Design review of a minibinder against a cobalt-precorrin methyltransferase

A histidine on a β-strand marks the centre of this site, offering a binder both its backbone and its ring. It belongs to the bifunctional cobalt-precorrin-7 (C(5))-methyltransferase/cobalt-precorrin-6B (C(15))-methyltransferase of Eubacteriales, of which the sequence here may be one domain.

Target sequence: MVCGSAPEACTDLPVPTHAFIGGSAGNMREILSLLLARNPRVRIVATAVSLESIAELTDCLTAFPFAETEVVSLQAARDRRAGGYHLMSGQNPIYIFTMQGGGEQT

Starting minibinder, 93 residues: GEEIEEIEEIEDNEDFKIKLYKSKSGFLVLLVEKKKPLKSGKLPESPDPKKEAMRRLFTGPPTHIISIEPSKEEALENAKIAAEVLKELAKQQ

Folding the sequences together gives this model.
Amino acid sequence: MVCGSAPEACTDLPVPTHAFIGGSAGNMREILSLLLARNPRVRIVATAVSLESIAELTDCLTAFPFAETEVVSLQAARDRRAGGYHLMSGQNPIYIFTMQGGGEQT
Amino acid sequence: GEEIEEIEEIEDNEDFKIKLYKSKSGFLVLLVEKKKPLKSGKLPESPDPKKEAMRRLFTGPPTHIISIEPSKEEALENAKIAAEVLKELAKQQ
Repeated sequence: MVCGSAPEACTDLPVPTHAFIGGSAGNMREILSLLLARNPRVRIVATAVSLESIAELTDCLTAFPFAETEVVSLQAARDRRAGGYHLMSGQNPIYIFTMQGGGEQT
Repeated sequence: GEEIEEIEEIEDNEDFKIKLYKSKSGFLVLLVEKKKPLKSGKLPESPDPKKEAMRRLFTGPPTHIISIEPSKEEALENAKIAAEVLKELAKQQ
């Protein structure tokens, strides 16, 4: 936990309103829990390319009380020249998870 | 606990500032500070996944945005993309 043992050290960094997570190394649930504890209305965008990361984020969509979520998959392909042909070369798909905290205040 | 140390200021202009921090445990954090409200909804969708993710993140009225980064190389690349998106938003305001 970034702030668990020294709250004053964490108060030197502003509380995030928006967070981008490009990779978690298996710590996604802990990261999301921390962000929501600091700001119940935080907006989070996370990207994933592995089945393990996608599964972890999918589980997180229901584990936390997000007010809005959206998942999109992007896949691009580009042509390349190979002799007398134009061949399409696909890139790995990436999943983009958008998660909006709903807050605990009414 | 964790101490967060500012190690580099990547961008500072009239609309926003981007800084790189390092925690004692080795986490790298990009902090984006918007100096004024930027309205969302004007940027077109992008086929570039990181730019599209940043577009989805930066739409709305944020004041402080963080990015948790696994390496300095990734942090600098993401900072460049974030700055690009924020400059595009600022031009449309």

All structures and binding outcomes here are predicted, not measured.

The binder's fourth strand pairs with the target backbone at Thr17, His18 and Phe20, while its first helix lies across the neighbouring sheet. Each round makes substitutions in the template, meaning the best design so far, and is compared with it. Substituted residues are always the binder's.

Round 1. Ile66→Gly removes a fourth-strand side chain that rests on target Pro16 and Ala19, where the backbone pairs with target His18 and Phe20. With this substitution, the binder's predicted hold loosens sharply. No reliable bound arrangement emerges. Glycine probably costs both the hydrophobic packing and the strand's stiffness.

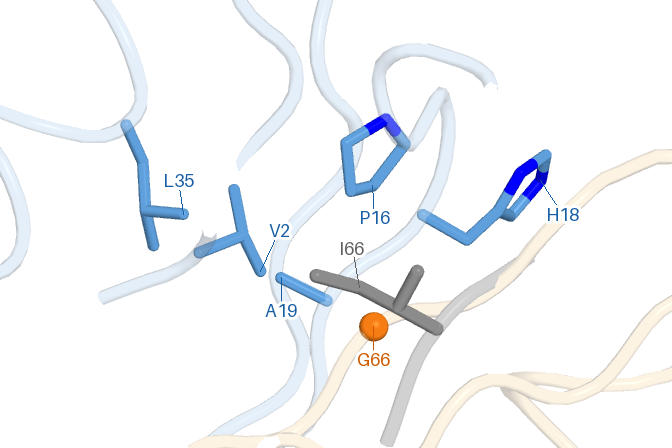
Ile66→Gly, with the old side chain gray, the new residue orange and target residues, including Pro16, His18 and Ala19, blue. Dashes in these pictures mark polar contacts in a single prediction; only those that persist from model to model count as bonds in the text.

Round 2. Gly1→Ala changes the binder's first residue, which has no lasting target contact. Computed against the template, the outcome is negative for binding. The variant cannot be placed with confidence, and the contacts do not explain why.

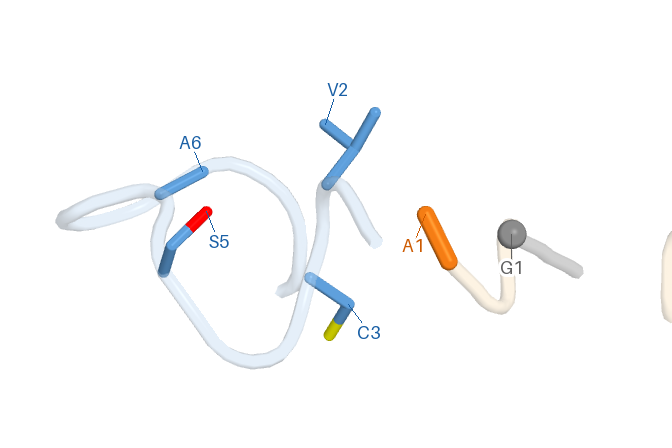
Gly1→Ala with target Val2, Cys3, Ser5 and Ala6.

Round 3. Arg56→Gln replaces a first-helix residue that forms a salt bridge with target Glu70, lies against Val72 and makes a backbone hydrogen bond to Arg43. Predicted affinity declines from the template. The binding geometry becomes uncertain, plausibly because the shorter, neutral glutamine cannot supply the salt bridge.

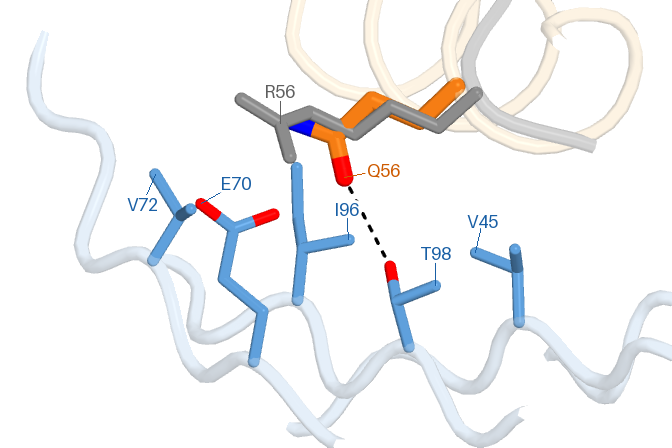
Arg56→Gln with target Val45, Glu70, Val72 and Ile96.

Round 4. Glu3→Tyr + Ile4→Thr + Met54→Glu + Thr59→Met alters the first helix and loop positions. Met54 sits on target Phe20, Thr59 grazes target His18 and Arg43, and the other two make no consistent contact. The modelled hold becomes much looser, and no dependable complex results. Putting a charge against the phenylalanine ring is a likely cost, though it is not tested alone.

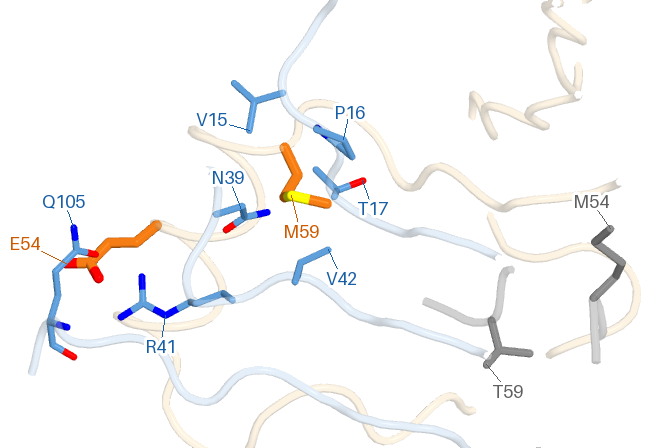
Thr59→Met and Met54→Glu, overlaid on the earlier design's pose, with target Pro16, Thr17, Arg41 and Val42.

Round 5. Arg56→Lys returns to the helix residue that meets target Glu70, Val72 and Arg43. The computed outcome is positive for binding, and this variant becomes the template. Lysine keeps those contacts. Binder Pro49 gains packing on target Leu74 and binder Ile68 pairs its backbone with target Gly22, while binder Ala53 leaves target Phe20. Taken with the glutamine result, this suggests that the positive charge matters and that a slimmer cation lets the binder settle better.

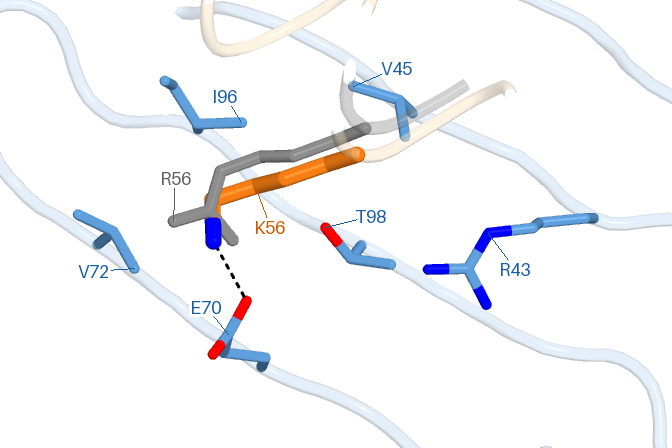
Arg56→Lys with target Arg43, Glu70 and Val72.

Round 6. Pro62→Ile changes a residue that leans on target His18 from the loop before the fourth strand. Predicted affinity improves greatly, and the substitution joins Lys56 in the template. Isoleucine still contacts the histidine, and binder Ile4 now reaches target Asp12. The branched side chain may cover the ring better, or losing proline may ease the backbone into the strand; the contacts alone hardly explain so large a gain.

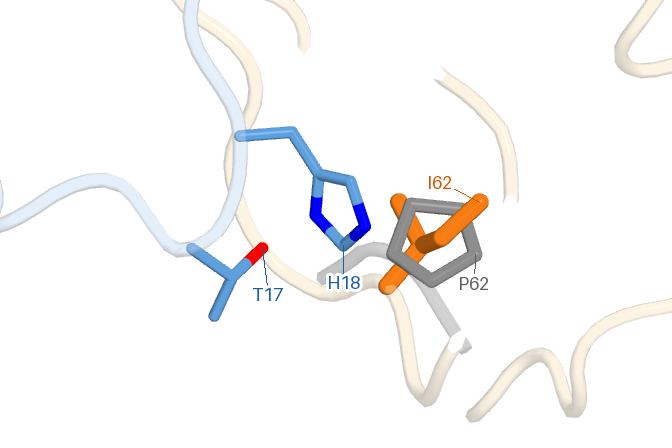
Pro62→Ile with target Thr17 and His18.

Round 7. Thr59→Glu alters a loop residue that now makes a backbone hydrogen bond to target His18 and rests against Arg43. The binder's predicted hold is essentially unchanged, and the template stays. Glutamate keeps both contacts and adds a salt bridge to that arginine. The cost of taking the charges out of water may offset their attraction.

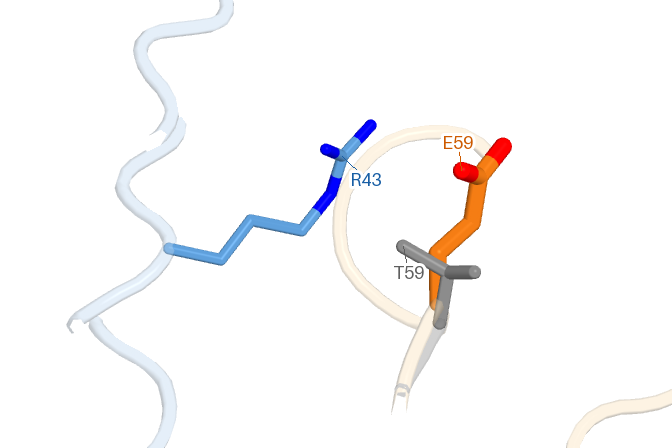
Thr59→Glu with target Arg43.

Round 8. Tyr21→Leu + Gly60→Val + His64→Thr + Asn78→Phe spans the interface. Second-strand Tyr21 contacts target Leu13; fourth-strand His64 lies on target Pro14 and pairs with Thr17 and His18. Loop Gly60 and second-helix Asn78 only brush target His18 and Phe20, respectively. Computed against the template, the outcome is strongly negative. Thr64 adds packing on target Val15 and Pro16, and Phe78 settles on target Phe20, but binder Leu57 loses that ring. Leu21 and Val60 draw back from the target. The lost packing may outweigh the new, with no single substitution clearly responsible.

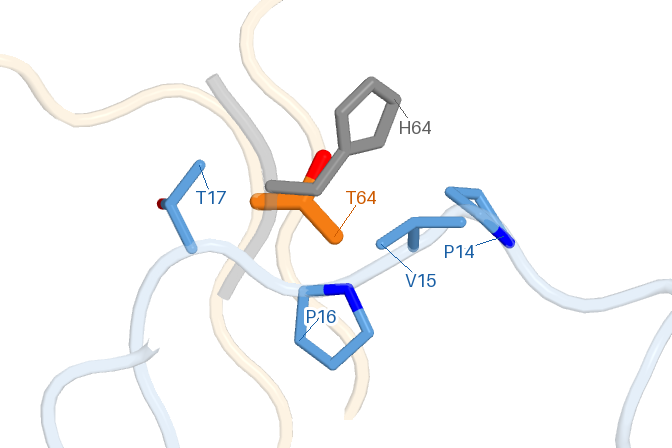
His64→Thr with target Pro14, Val15, Pro16 and Thr17.

Round 9. Pro61→His replaces a loop residue in glancing contact with target Thr17 and His18. Expected affinity shows no real departure from the template, which is retained. Histidine touches the same residues just as lightly, suggesting that this side chain contributes little.

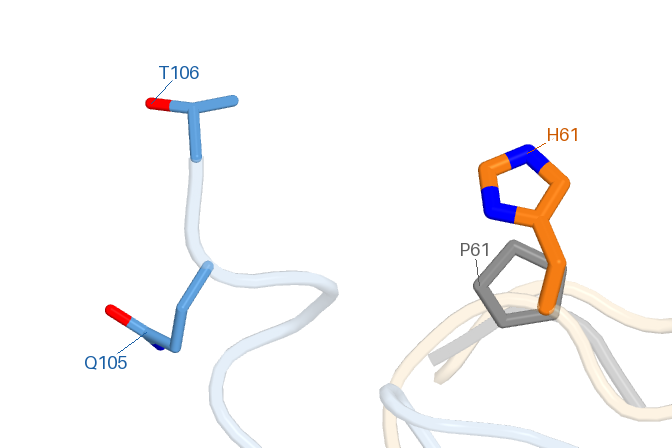
Pro61→His with target Gln105 and Thr106.

Round 10. Glu52→Ala + Thr59→Asp + Ile62→His + Asn78→Leu changes both helices and a loop. Glu52 lies over target Leu74 and Ile96, Thr59 meets target His18 and Arg43, Ile62 covers the same histidine, and Asn78 skims target Phe20. The predicted hold weakens greatly, and the binder has no well-defined placement. Trimming Glu52 and making position 62 polar could each remove useful packing, but the effects cannot be separated.

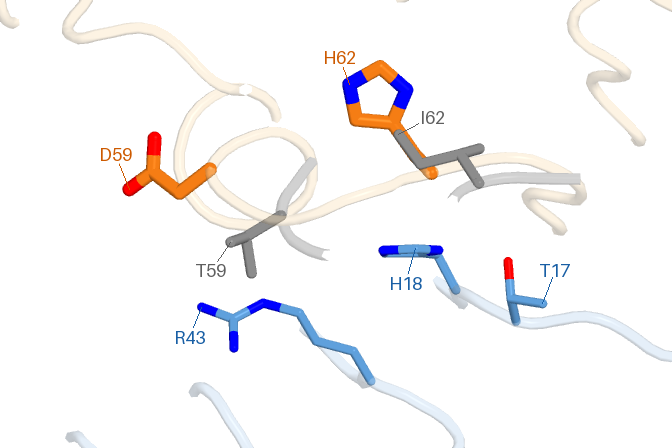
Ile62→His and Thr59→Asp with target Thr17, His18 and Arg43.

Round 11. Leu57→Gln changes the first-helix residue nestled among target His18, Ala19, Phe20, Ile44 and Val45. The computed outcome is heavily negative for binding. Glutamine retains a backbone hydrogen bond to target Arg43 but packs only against His18 and Val45, and binder Glu52 loses target Ile96. A polar amide appears poorly suited to this largely hydrophobic pocket.

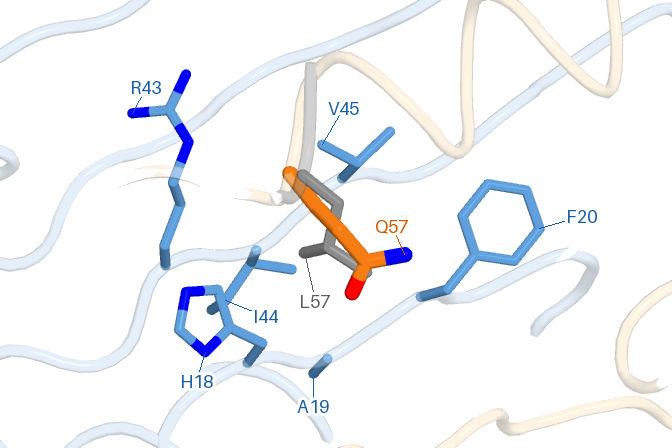
Leu57→Gln with target His18, Ala19, Phe20, Ile44 and Val45.

Round 12. Glu3→Val + Phe27→Val + Ile62→Val + His64→Phe mixes peripheral and central positions. Glu3 grazes target Asp12 and third-strand Phe27 grazes target Ser24, while Ile62 and His64 rest on target His18 and Pro14, respectively. Predicted affinity falls below the template's. Val3 finds target Ala9, Val27 finds target Val2, and positions 62 and 64 keep their partners, but binder Leu57 loses target Ile44. That loss, or thinner cover over the histidine, may contribute.

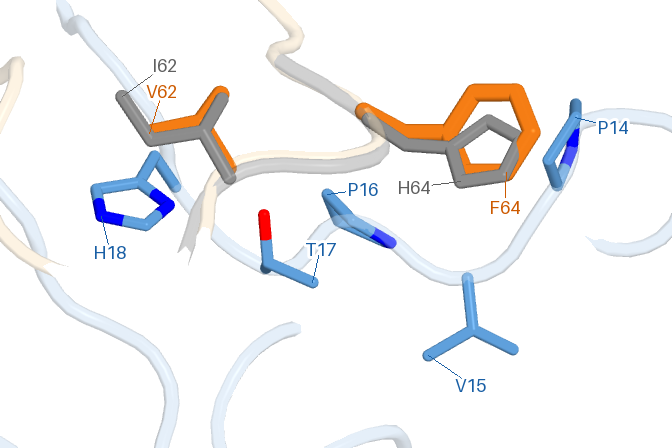
His64→Phe and Ile62→Val with target Pro14 through His18.

Round 13. Lys56→Leu + Gly60→Asn + His64→Gly + Asn78→Gln replaces the lysine at target Glu70 and Val72, the histidine on target Pro14, and light contacts with target His18 and Phe20. The modelled hold slackens markedly. Leu56 packs against target Ile96 with no salt bridge, and Gly64 keeps its backbone bonds but loses the proline. Asn60 stays marginal, and binder Thr59 loses its hydrogen bond. As in round 8, a larger residue 78 meets target Phe20 while binder Leu57 leaves it. Lost charge, a more flexible strand and crowding at the ring are all plausible causes.

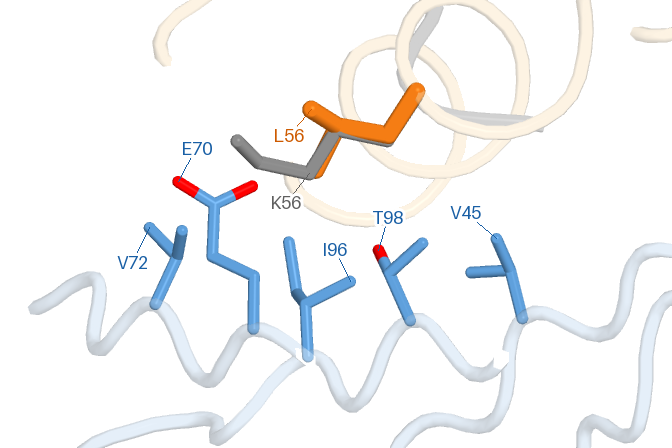
Lys56→Leu with target Glu70, Val72 and Ile96.

Round 14. Phe27→Met + Met54→Glu + Ile65→Pro + Asn78→Asp includes Met54 on target Phe20 and fourth-strand Ile65 on target His18. Phe27 and Asn78 lightly touch target Ser24 and Phe20, respectively. Against the template, computed binding is far poorer, and no trustworthy complex emerges. Proline probably disturbs the pairing strand, and acidic groups beside the phenylalanine may add to the cost.

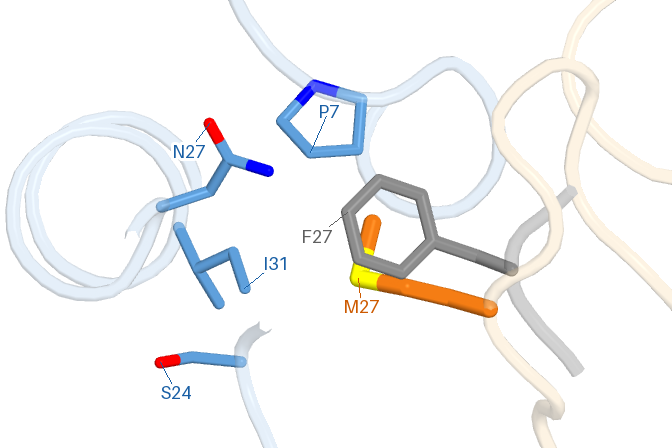
Phe27→Met, overlaid on the earlier design's pose, with target Pro7, Ser24, Asn27 and Ile31.

Round 15. Lys24→Leu alters a loop residue with no regular target partner. Predicted affinity stays about level, so the template stands. Leucine also remains out of contact. Binder Ser25 gains a hydrogen bond to the backbone of target Ala6 and binder Ile66 reaches target Cys10, apparently to little effect.

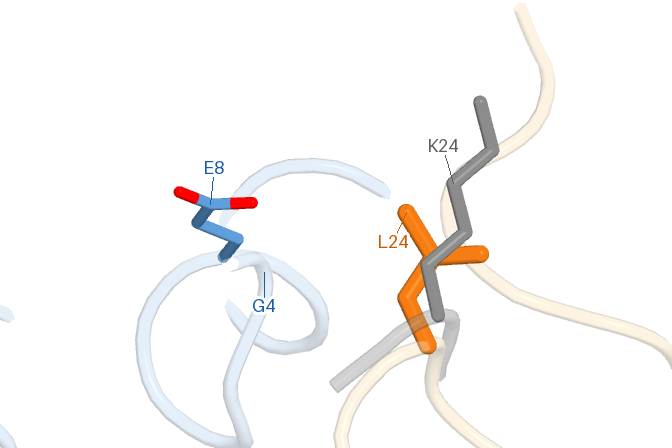
Lys24→Leu with target Gly4 and Glu8.

Round 16. Phe27→Leu shrinks the third-strand residue that just reaches target Ser24. The expected hold is about the same, and the substitution is not carried forward. Leucine makes no persistent contact. Binder Leu57 loses target Phe20, Ile44 and its hydrogen bond to Arg43, which cautions against blaming such losses alone for the declines in rounds 8, 12 and 13.

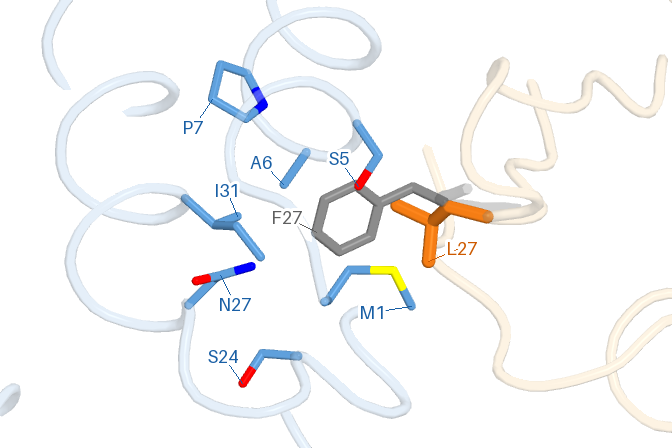
Phe27→Leu with target Pro7, Ser24, Asn27 and Ile31.

Round 17. Ser25→Asn + Thr59→Glu + Ile65→Val + Ser67→Ile changes two loops and the fourth strand. Ser25 has no stable partner, Thr59 meets target His18 and Arg43, and Ile65 and Ser67 lie against target His18 and Phe20, respectively. The computed outcome is positive for binding, and the variant becomes the template. Asn25 brushes target Asn27, Glu59 forms its salt bridge with target Arg43, and Val65 and Ile67 keep their rings. The binder shifts: its Leu30 replaces Leu31 on target Pro14, its His64 and Glu69 reach target Pro16 and Gly22, and its Ile4 leaves target Ala9 and Asp12. Hydrophobic, strand-favoring Ile67 is a plausible contributor, but only Thr59→Glu has been tested alone, with a flat result.

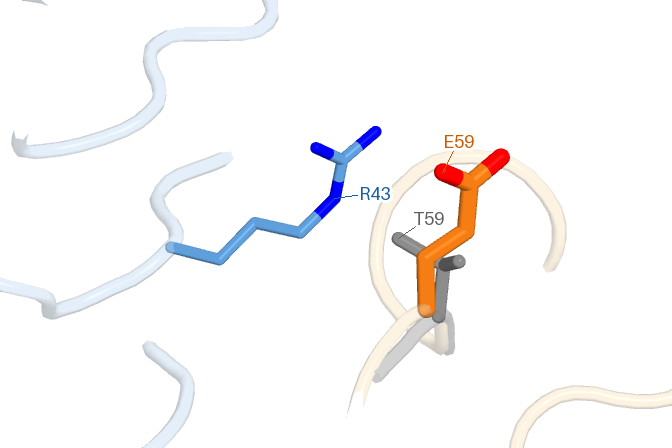
Thr59→Glu beside target Arg43.

The round 17 design is the best overall, with a confidently modelled interface and far better predicted binding than the start. It carries Ser25→Asn + Arg56→Lys + Thr59→Glu + Pro62→Ile + Ile65→Val + Ser67→Ile.

Final sequence: GEEIEEIEEIEDNEDFKIKLYKSKNGFLVLLVEKKKPLKSGKLPESPDPKKEAMRKLFEGPITHVIIIEPSKEEALENAKIAAEVLKELAKQQ

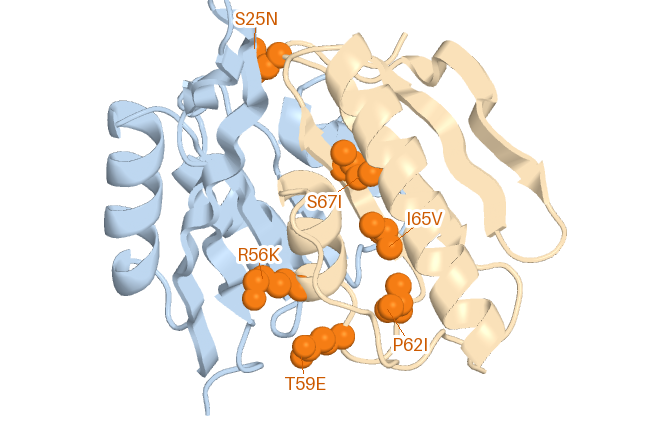
The whole final complex, with the target pale blue, the binder pale orange and side chains that differ from the start as orange spheres.

The predictions favor a binder whose strand at positions 64 to 68 pairs with target Thr17, His18, Phe20 and Gly22 and carries β-branched hydrophobic side chains, notably Ile66. On the helix, they favor leucine at 57 for the pocket around target Phe20 and Val45, and a positive charge at 56 opposite target Glu70, with lysine ahead of arginine. In the connecting loop, isoleucine at 62 against target His18 brings the largest predicted gain, while the single substitutions at 24, 27, 59 and 61 make little difference.

The predictions disfavor glycine at binder position 66, a polar residue at 57 and loss of the charge at 56; alanine at 1 also fares worse, for no evident reason. On the weaker evidence of combined substitutions, they also argue against proline in the pairing strand, an acid at 54, replacing His64, and crowding target Phe20 from position 78.